Variants of a minibinder against a Ycf48/Hcf136-like protein

The target is a photosynthesis system II assembly factor Ycf48/Hcf136-like domain-containing protein from Gammaproteobacteria.

Target sequence: MIGTGQPATLLVYGLRGNLYRSTDFGSTWEQVELNAARGALEFGLSGATLLDDGSLVIVGNGGSVIRSTDHGQTFSVFNRADRISLSAVTAAGNGDLILAGQGGVRVSAATGAELGQ

Starting binder sequence: DNYYLEGVATEGGVTETIYQKISASAENITTTFHLRDKDGKEKTFTVSFNFQSILKLLDKEEEYFGIRINTPDPKLQIKERIFKTEEAMLAYQ

In silico complex, binder last:
């Protein structure tokens, strides 16, 4: 239980690119299938944030940005062309993302795509 | 054996970070965050979850892993990261 009594979803992610979800505080877990065209992600997942519209973004090594608009049930996978390793993500407050990692801080679209292209 | 937890809670621009040493044999992890806004009002958030079930999911070679606690309110973000060693936790900072 979170201190306000609100329900919560736990997401566990690690350096092997695995992602698991629990809605019963870890009593049971489901593996989240990532729909990457080239198979499962081999690069670690390192940071996550929730956007104002309720969507969830997780980032990781190799420039991976994965996004869910259904509360963590399904994710789309985007691999940034620059392939920089990402360690953190937060919302910019306008639907864009602030990405931190190798090479510093960048702003991207909610999908992870470079802006202005 | 011990694990090392960094927990971060953010609401409305207010952030609290906690650090906690966790026995590898602990069944559950409980973390409590005290967020105090600019008016001095305090909100307390407590999260408890099964730790042994998480350890069964992970490759034992992982140096750290992340846990995100999603709530229906996107203004309340709770993130935790658990490290296998204190050195890894300090180096990550």
């Amino acid at each position: 239980m979170i201190g306000t009594g609100q329900p919560a979803t736990l997401l566990v992610y690690g350096l092997r690119g695995n992602l698991y979800r629990s809605t019963d505080f870890g009593s049971t877990w489901e593996q989240v299938e990532l729909n990457a065209a080239r198979g499962a992600l081999e690069f670690g997942l390192s940071g996550a944030t929730l956007l104002d519209d309720g969507s969830l973004v997780i980032v990781g090594n190799g420039g991976s940005v994965i996004r869910s608009t259904d509360h963590g049930q399904t994710f789309s996978v985007f691999n940034r062309a620059d392939r920089i390793s990402l360690s953190a993500v937060t919302a910019a407050g306008n639907g864009d993302l602030i990405l931190a990692g190798q090479g510093g801080v960048r702003v991207s679209a909610a999908t992870g795509a470079e802006l202005g292209q | 054996d011990n694990y090392y937890l960094e927990g971060v809670a953010t609401e409305g621009g207010v952030t609290e970070t906690i650090y906690q040493k966790i026995s590898a044999s602990a069944e559950n992890i409980t973390t409590t965050f005290h967020l105090r806004d600019k008016d001095g009002k305090e909100k307390t958030f407590t999260v408890s979850f099964n730790f042994q079930s998480i350890l069964k999911l992970l490759d034992k070679e992982e140096e750290y892993f992340g846990i995100r606690i999603n709530t229906p309110d996107p203004k309340l973000q709770i993130k935790e990261r658990i490290f296998k060693t204190e050195e890894a936790m300090l180096a990550y900072q």

All structures and binding outcomes here are computed predictions, not measurements.

1. What do K79→L and R81→E, both in strand 6, do to the starting binder? Predicted binding is far weaker, so the start remains the incumbent, the best design so far. Binder K79 only grazes target A48 and V89, while R81 hydrogen-bonds to the backbone of target S46. Glutamate cannot donate that bond, a possible cause, but the variant has no reliable pose and the edits are not separated.

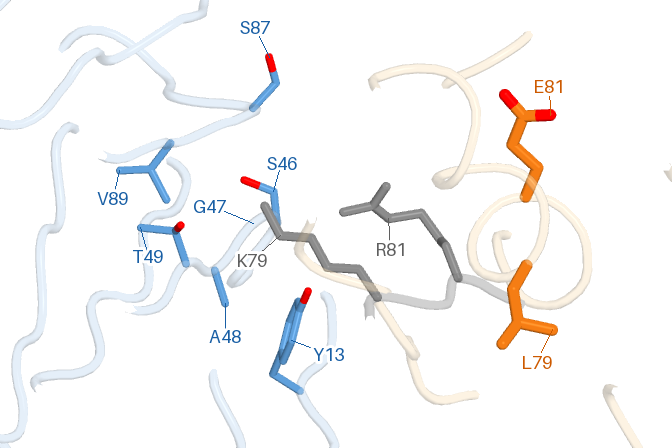
K79→L and R81→E overlaid on the earlier pose near target S46, A48 and V89, with old side chains gray, new ones orange and target residues blue. Only one of the repeated predictions is pictured each time, with dashes for its possible hydrogen bonds; the description keeps to bonds found in a majority of the models.

2. How do the loop edits N70→G and D73→L fare? They are predicted to be severely damaging and are dropped. In the incumbent, N70 pairs its backbone with target T9, and D73 brushes target L50. Glycine might loosen this pairing, though no dependable complex is available to check.

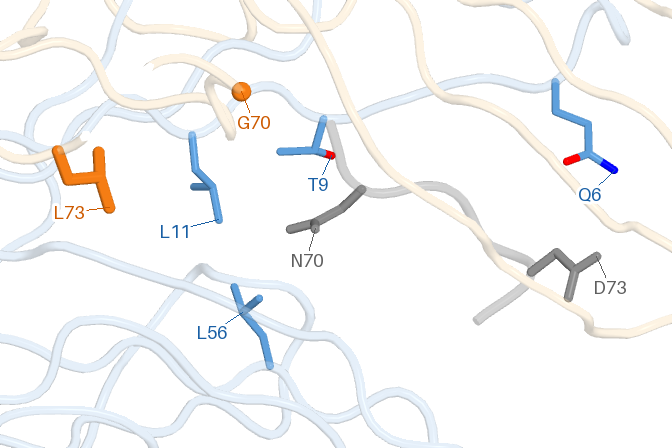
N70→G and D73→L overlaid on the earlier pose near target T9, L11 and L56.

3. What follows from P72→W in a loop and Y92→L in helix 2? Predicted affinity is much lower, and the incumbent stays. Binder P72 rests against target Q6, while Y92 scarcely reaches target S46 and S87. Trading a rigid proline for a bulky ring could distort the loop, but the variant's placement is uncertain and either edit may be responsible.

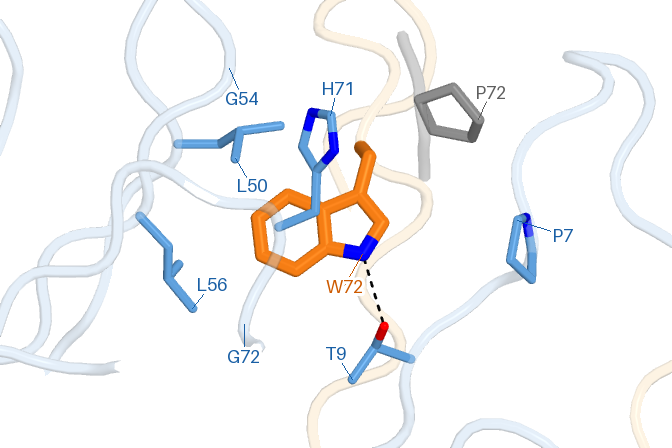
P72→W with target P7, T9, L56 and H71.

4. What does the loop edit N70→V do alone? It is predicted to be beneficial, and this variant becomes the incumbent. Valine keeps the backbone hydrogen bond to target T9 and adds packing against T9 and L11, suggesting that a branched, nonpolar side chain suits this strand surface. Binder R68 also gains a hydrogen bond to the backbone of target A48.

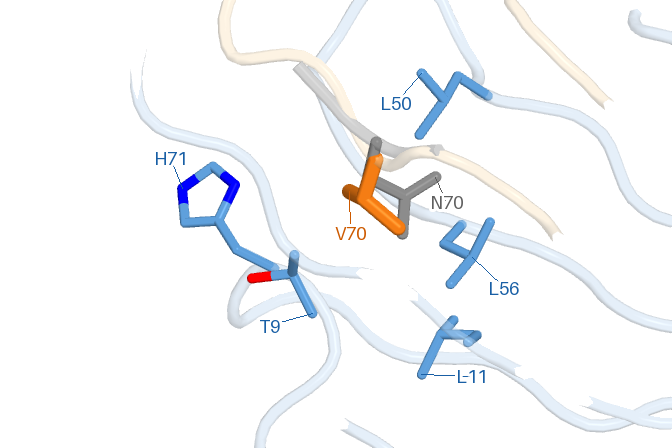
N70→V with target T9, L11 and L56.

5. How does the binder respond to G66→I and I69→A in strand 5? Predicted binding is stronger, and both edits carry forward. I66 retains glycine's backbone pairing with target Y13 and adds side-chain contact with Y13 and S46. The smaller A69 touches target P7 instead of I2 and L10. In strand 4, binder F49 leaves target L10 and F25 for G26, and the backbone bond of binder N50 moves from target F25 to G26. Neither edit can be credited alone.

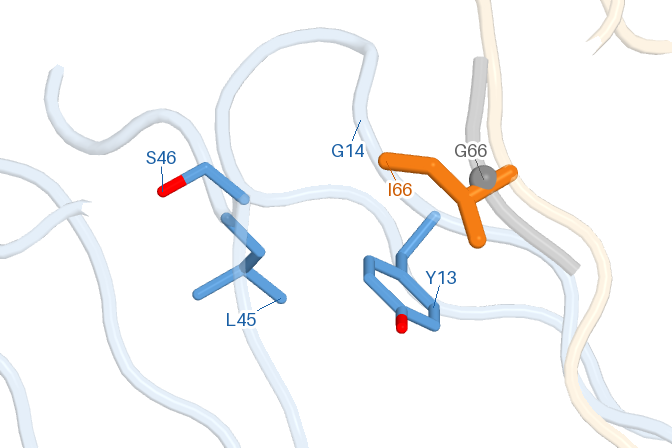
G66→I with target Y13, G14, L45 and S46.

6. Does the loop edit D59→N matter? It is predicted to be neutral, leaving the incumbent in place. Binder D59 forms a salt bridge with target R16 in the starting design but hardly touches it in the incumbent, and asparagine makes no lasting contact. The charge seems to contribute little here.

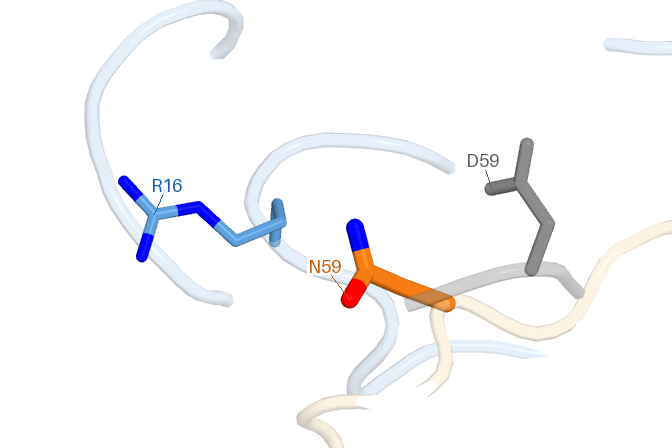
D59→N with target R16.

7. What comes of R68→L with A69→I in strand 5? Predicted affinity is lower, so the pair is set aside. L68 keeps the backbone pairing with target L11 and contacts L11, A48 and L56, but loses arginine's contact with target Y13 and hydrogen bond to A48. I69 meets target L10 instead of P7. The pose shifts, returning binder F49 and N50 to target F25, and the contacts do not show which change carries the cost.

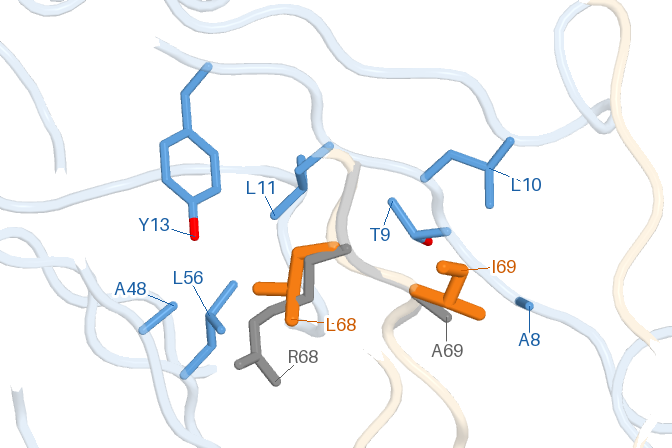
R68→L and A69→I with target L10, L11, Y13, A48 and L56.

8. What happens with I54→V in helix 1? The edit is predicted to be tolerated but brings no clear gain and is not kept. Both side chains lie against target V12 and W29, so this hydrophobic patch apparently accepts a slightly shorter partner.

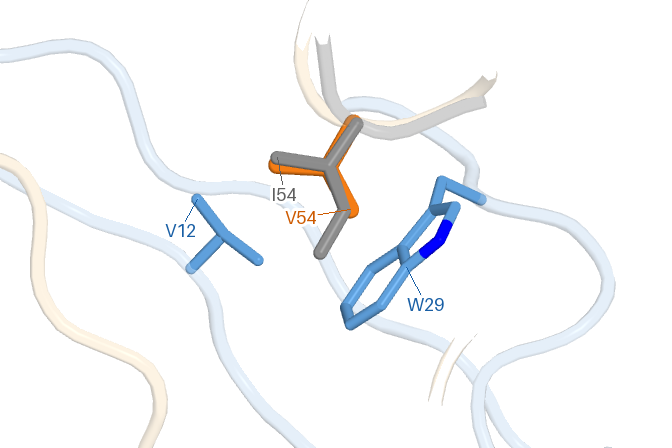
I54→V with target V12 and W29.

9. Where do the loop edits K60→E and P74→F lead? Together they are predicted to be very harmful, and the incumbent stands. Binder position 60 has no steady target contact either way. P74 sits on target L50, L51 and D52, whereas phenylalanine lies on A48, T49 and L50. The pose shifts and strand 4 loses its hold on target G26. A poorly fitting ring is a plausible cause, although the charge reversal may contribute.

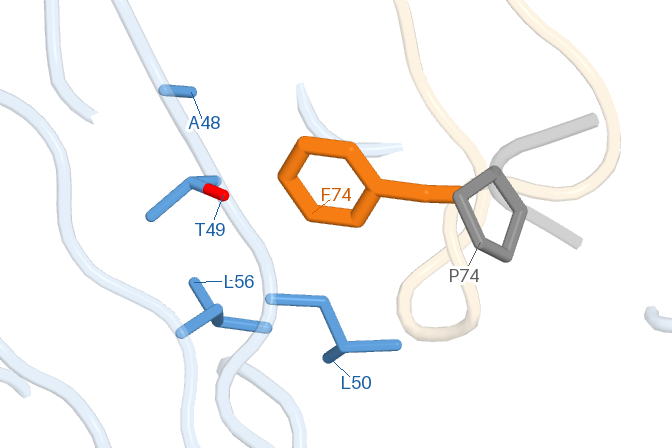
P74→F with target A48, T49 and L50, the old binder overlaid on the new pose.

10. What is the effect of I66→N with R68→L in strand 5? The pair is predicted to be advantageous and gives the new incumbent. N66 gives up contact with target S46 but keeps the pairing and packing with Y13, adding a side-chain hydrogen bond to its backbone. L68 nestles against target L11 and A48. Arginine's hydrogen bond to the backbone of target A48 disappears, but binder K79 now supplies one, perhaps compensating.

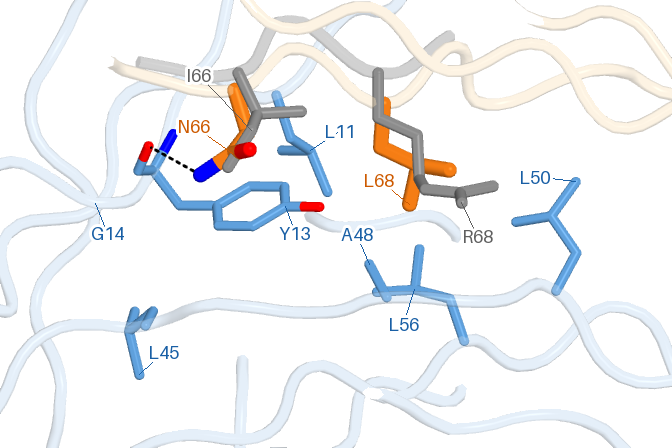
I66→N and R68→L with target L11, Y13 and A48.

11. How does I67→Y in strand 5 compare? Predicted binding is much weaker, and the edit is discarded. Isoleucine contacts target L10, while tyrosine turns to V12. Strand 4 rearranges too, with binder V47 losing target L10 and binder N50 pairing with target F25 instead of G26. The large, polar-tipped ring probably fits poorly in this nonpolar space.

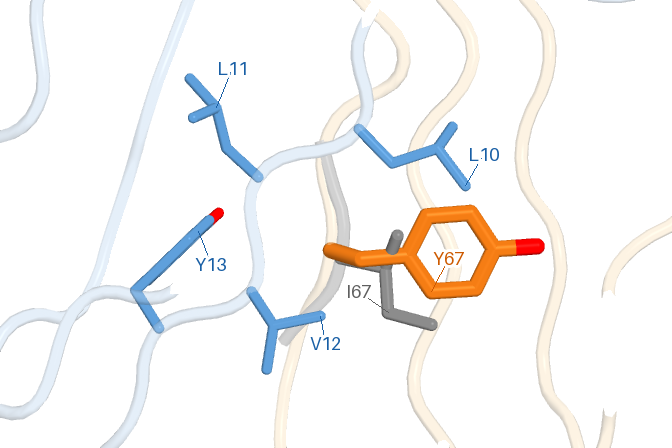
I67→Y with target L10 and V12.

12. What about F45→Y in strand 4 with A69→I in strand 5? Predicted affinity is about the same, so the incumbent remains. Either ring at binder position 45 only skims the target's N-terminal segment, and I69 contacts target I2 in place of P7. Binder F49 and N50 again engage target F25, so that arrangement alone seems not to explain the losses in variants 7 and 11.

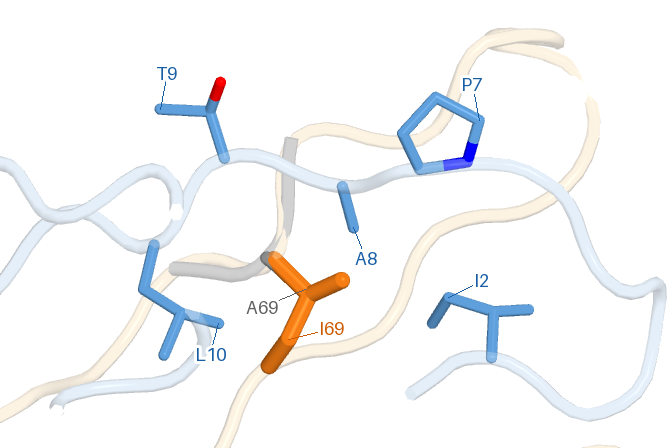
A69→I with target I2, P7 and L10.

13. Do E42→S in strand 4 and L57→E in helix 1 change the picture? They are predicted to be harmless, and neither is adopted. S42 brushes target M1, where glutamate has no stable contact. E57 loses leucine's contact with target W29 but stays against Y20 and bonds to it through the binder backbone, possibly an even trade.

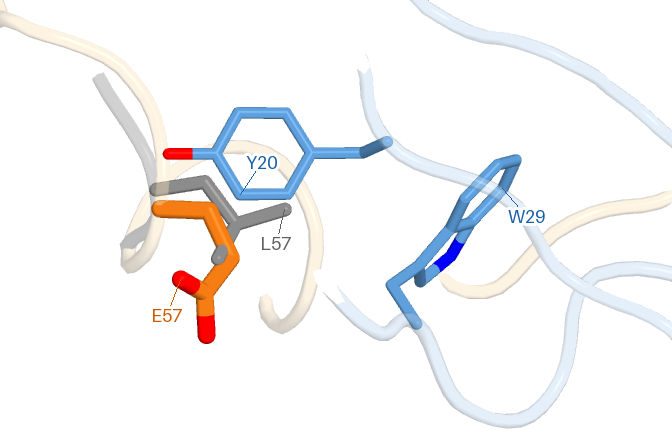
L57→E with target Y20 and W29.

14. What results from the loop edit P74→I? It is predicted to be deleterious, so proline stays. Of the target residues that proline touches, L50, L51 and D52, isoleucine keeps only D52. Together with variant 9, this suggests that proline's compact ring or its restraint on the backbone seats the loop.

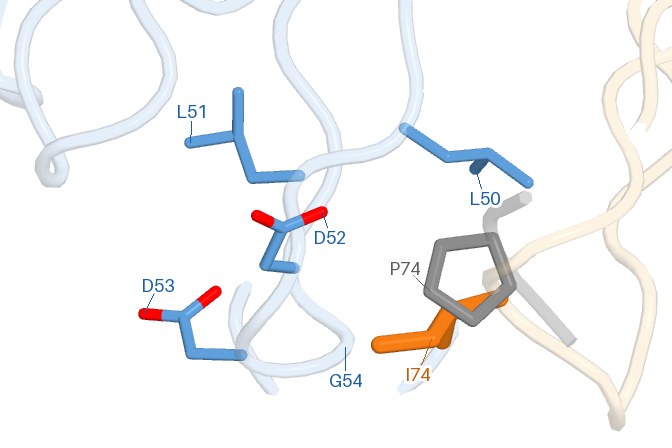
P74→I with target L50, L51 and D52.

15. What does N66→I do in strand 5? Predicted binding is weaker, and asparagine is retained. Isoleucine still pairs with and leans on target Y13, but its side chain cannot hydrogen-bond. Binder E62 also loses its bond to target R16, and binder L68 its contact with target A48. This single reversal supports a contribution from asparagine in variant 10, probably through its extra hydrogen bond.

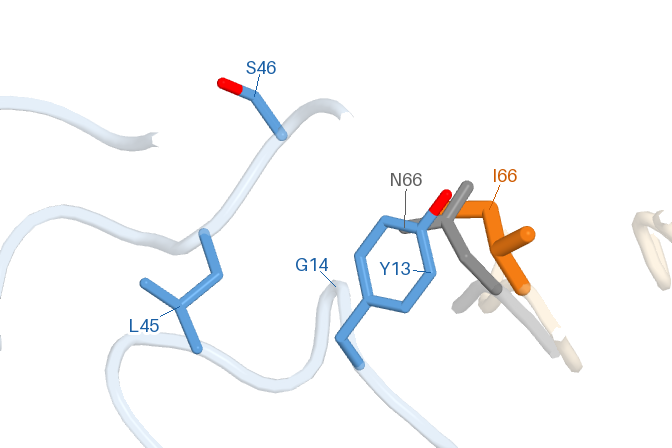
N66→I with target Y13, G14 and S46.

16. How do T44→Y in strand 4 and L68→I in strand 5 perform? Predicted binding is essentially unchanged, as is the incumbent. Y44 keeps the backbone bond to target G5, loses the one to G3 and touches M1. I68 extends leucine's contacts to target Y13, T49 and L56, while binder V70 loses target L56. These gains and losses may cancel.

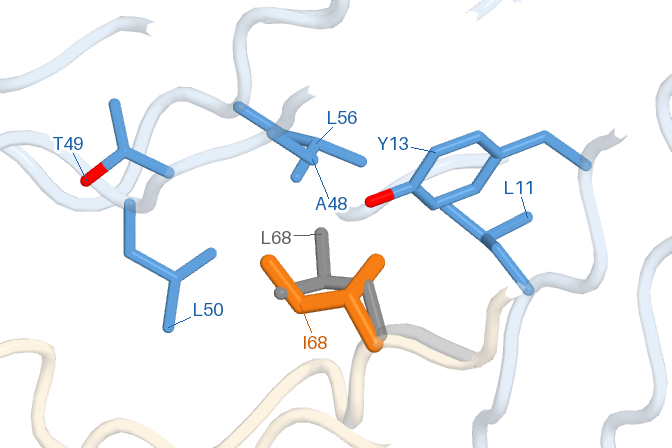
L68→I with target L11, Y13, A48, T49 and L56.

17. What do G7→A in strand 1 and the loop edit D59→E bring? They are predicted to be neutral and are not carried forward. Binder position 7 has no persistent target contact before or after. The longer glutamate at 59 fails to engage target R16, which aspartate only grazes, in keeping with variant 6.

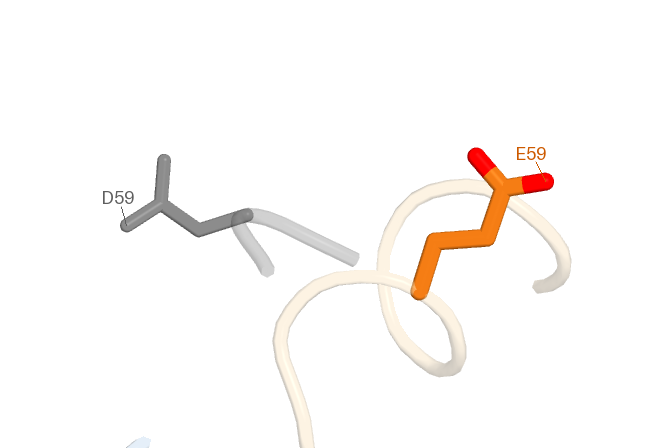
D59→E, the old binder overlaid on the new pose, with no target residue near enough to draw.

18. How does T44→S in strand 4 fare with the loop edit K60→A? The pair is predicted to be tolerated, without displacing the incumbent. Threonine's backbone bonds to target G3 and G5 give way to faint contact with G3 and T4, and binder position 60 still has no steady partner. This grip on the target's N-terminus appears dispensable.

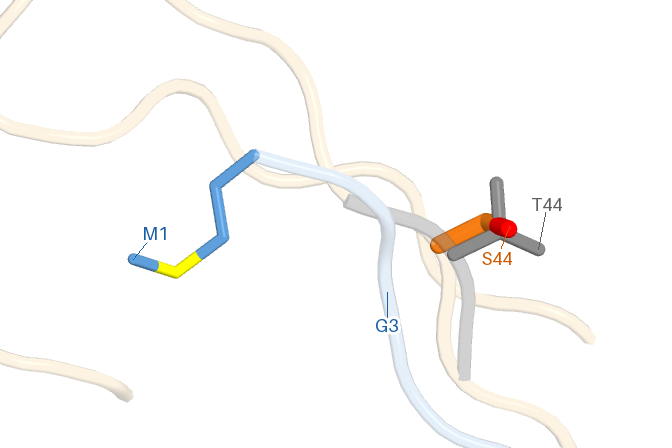
T44→S with target M1 and G3.

The best design overall is variant 10, which differs from the start by G66→N, R68→L, I69→A and N70→V. Its predicted binding is far stronger than that of the start, and its interface is modelled with confidence.

Final binder sequence: DNYYLEGVATEGGVTETIYQKISASAENITTTFHLRDKDGKEKTFTVSFNFQSILKLLDKEEEYFNILAVTPDPKLQIKERIFKTEEAMLAYQ

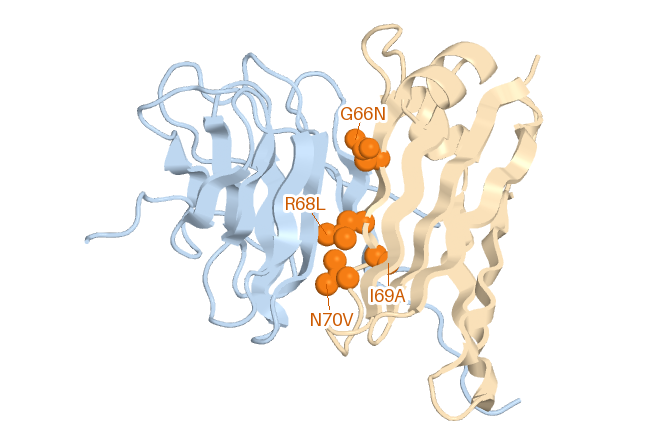
The final complex, with the target pale blue, the binder pale orange and side chains that differ from the start as orange spheres.

The predictions favor a binder whose residues 66, 68 and 70 pair backbone to backbone with target Y13, L11 and T9. On the binder, they prefer hydrogen-bonding asparagine at 66, isoleucine at 67, nonpolar valine at 70 and proline at 74. Alongside N66, leucine or isoleucine serves at 68, while alanine at 69 has no isolated advantage.

Around this core, binder I54 (or valine) covers target V12 and W29, and binder Q77, K79 and R81 offer hydrogen bonds to the target backbone at L50, A48 and S46. Binder positions 44, 57 and 59 appear more permissive. The predictions argue against tyrosine at 67 and bulky replacements for P74. They also disfavor K79→L with R81→E, N70→G with D73→L, P72→W with Y92→L, and R68→L with A69→I, each judged only as a pair.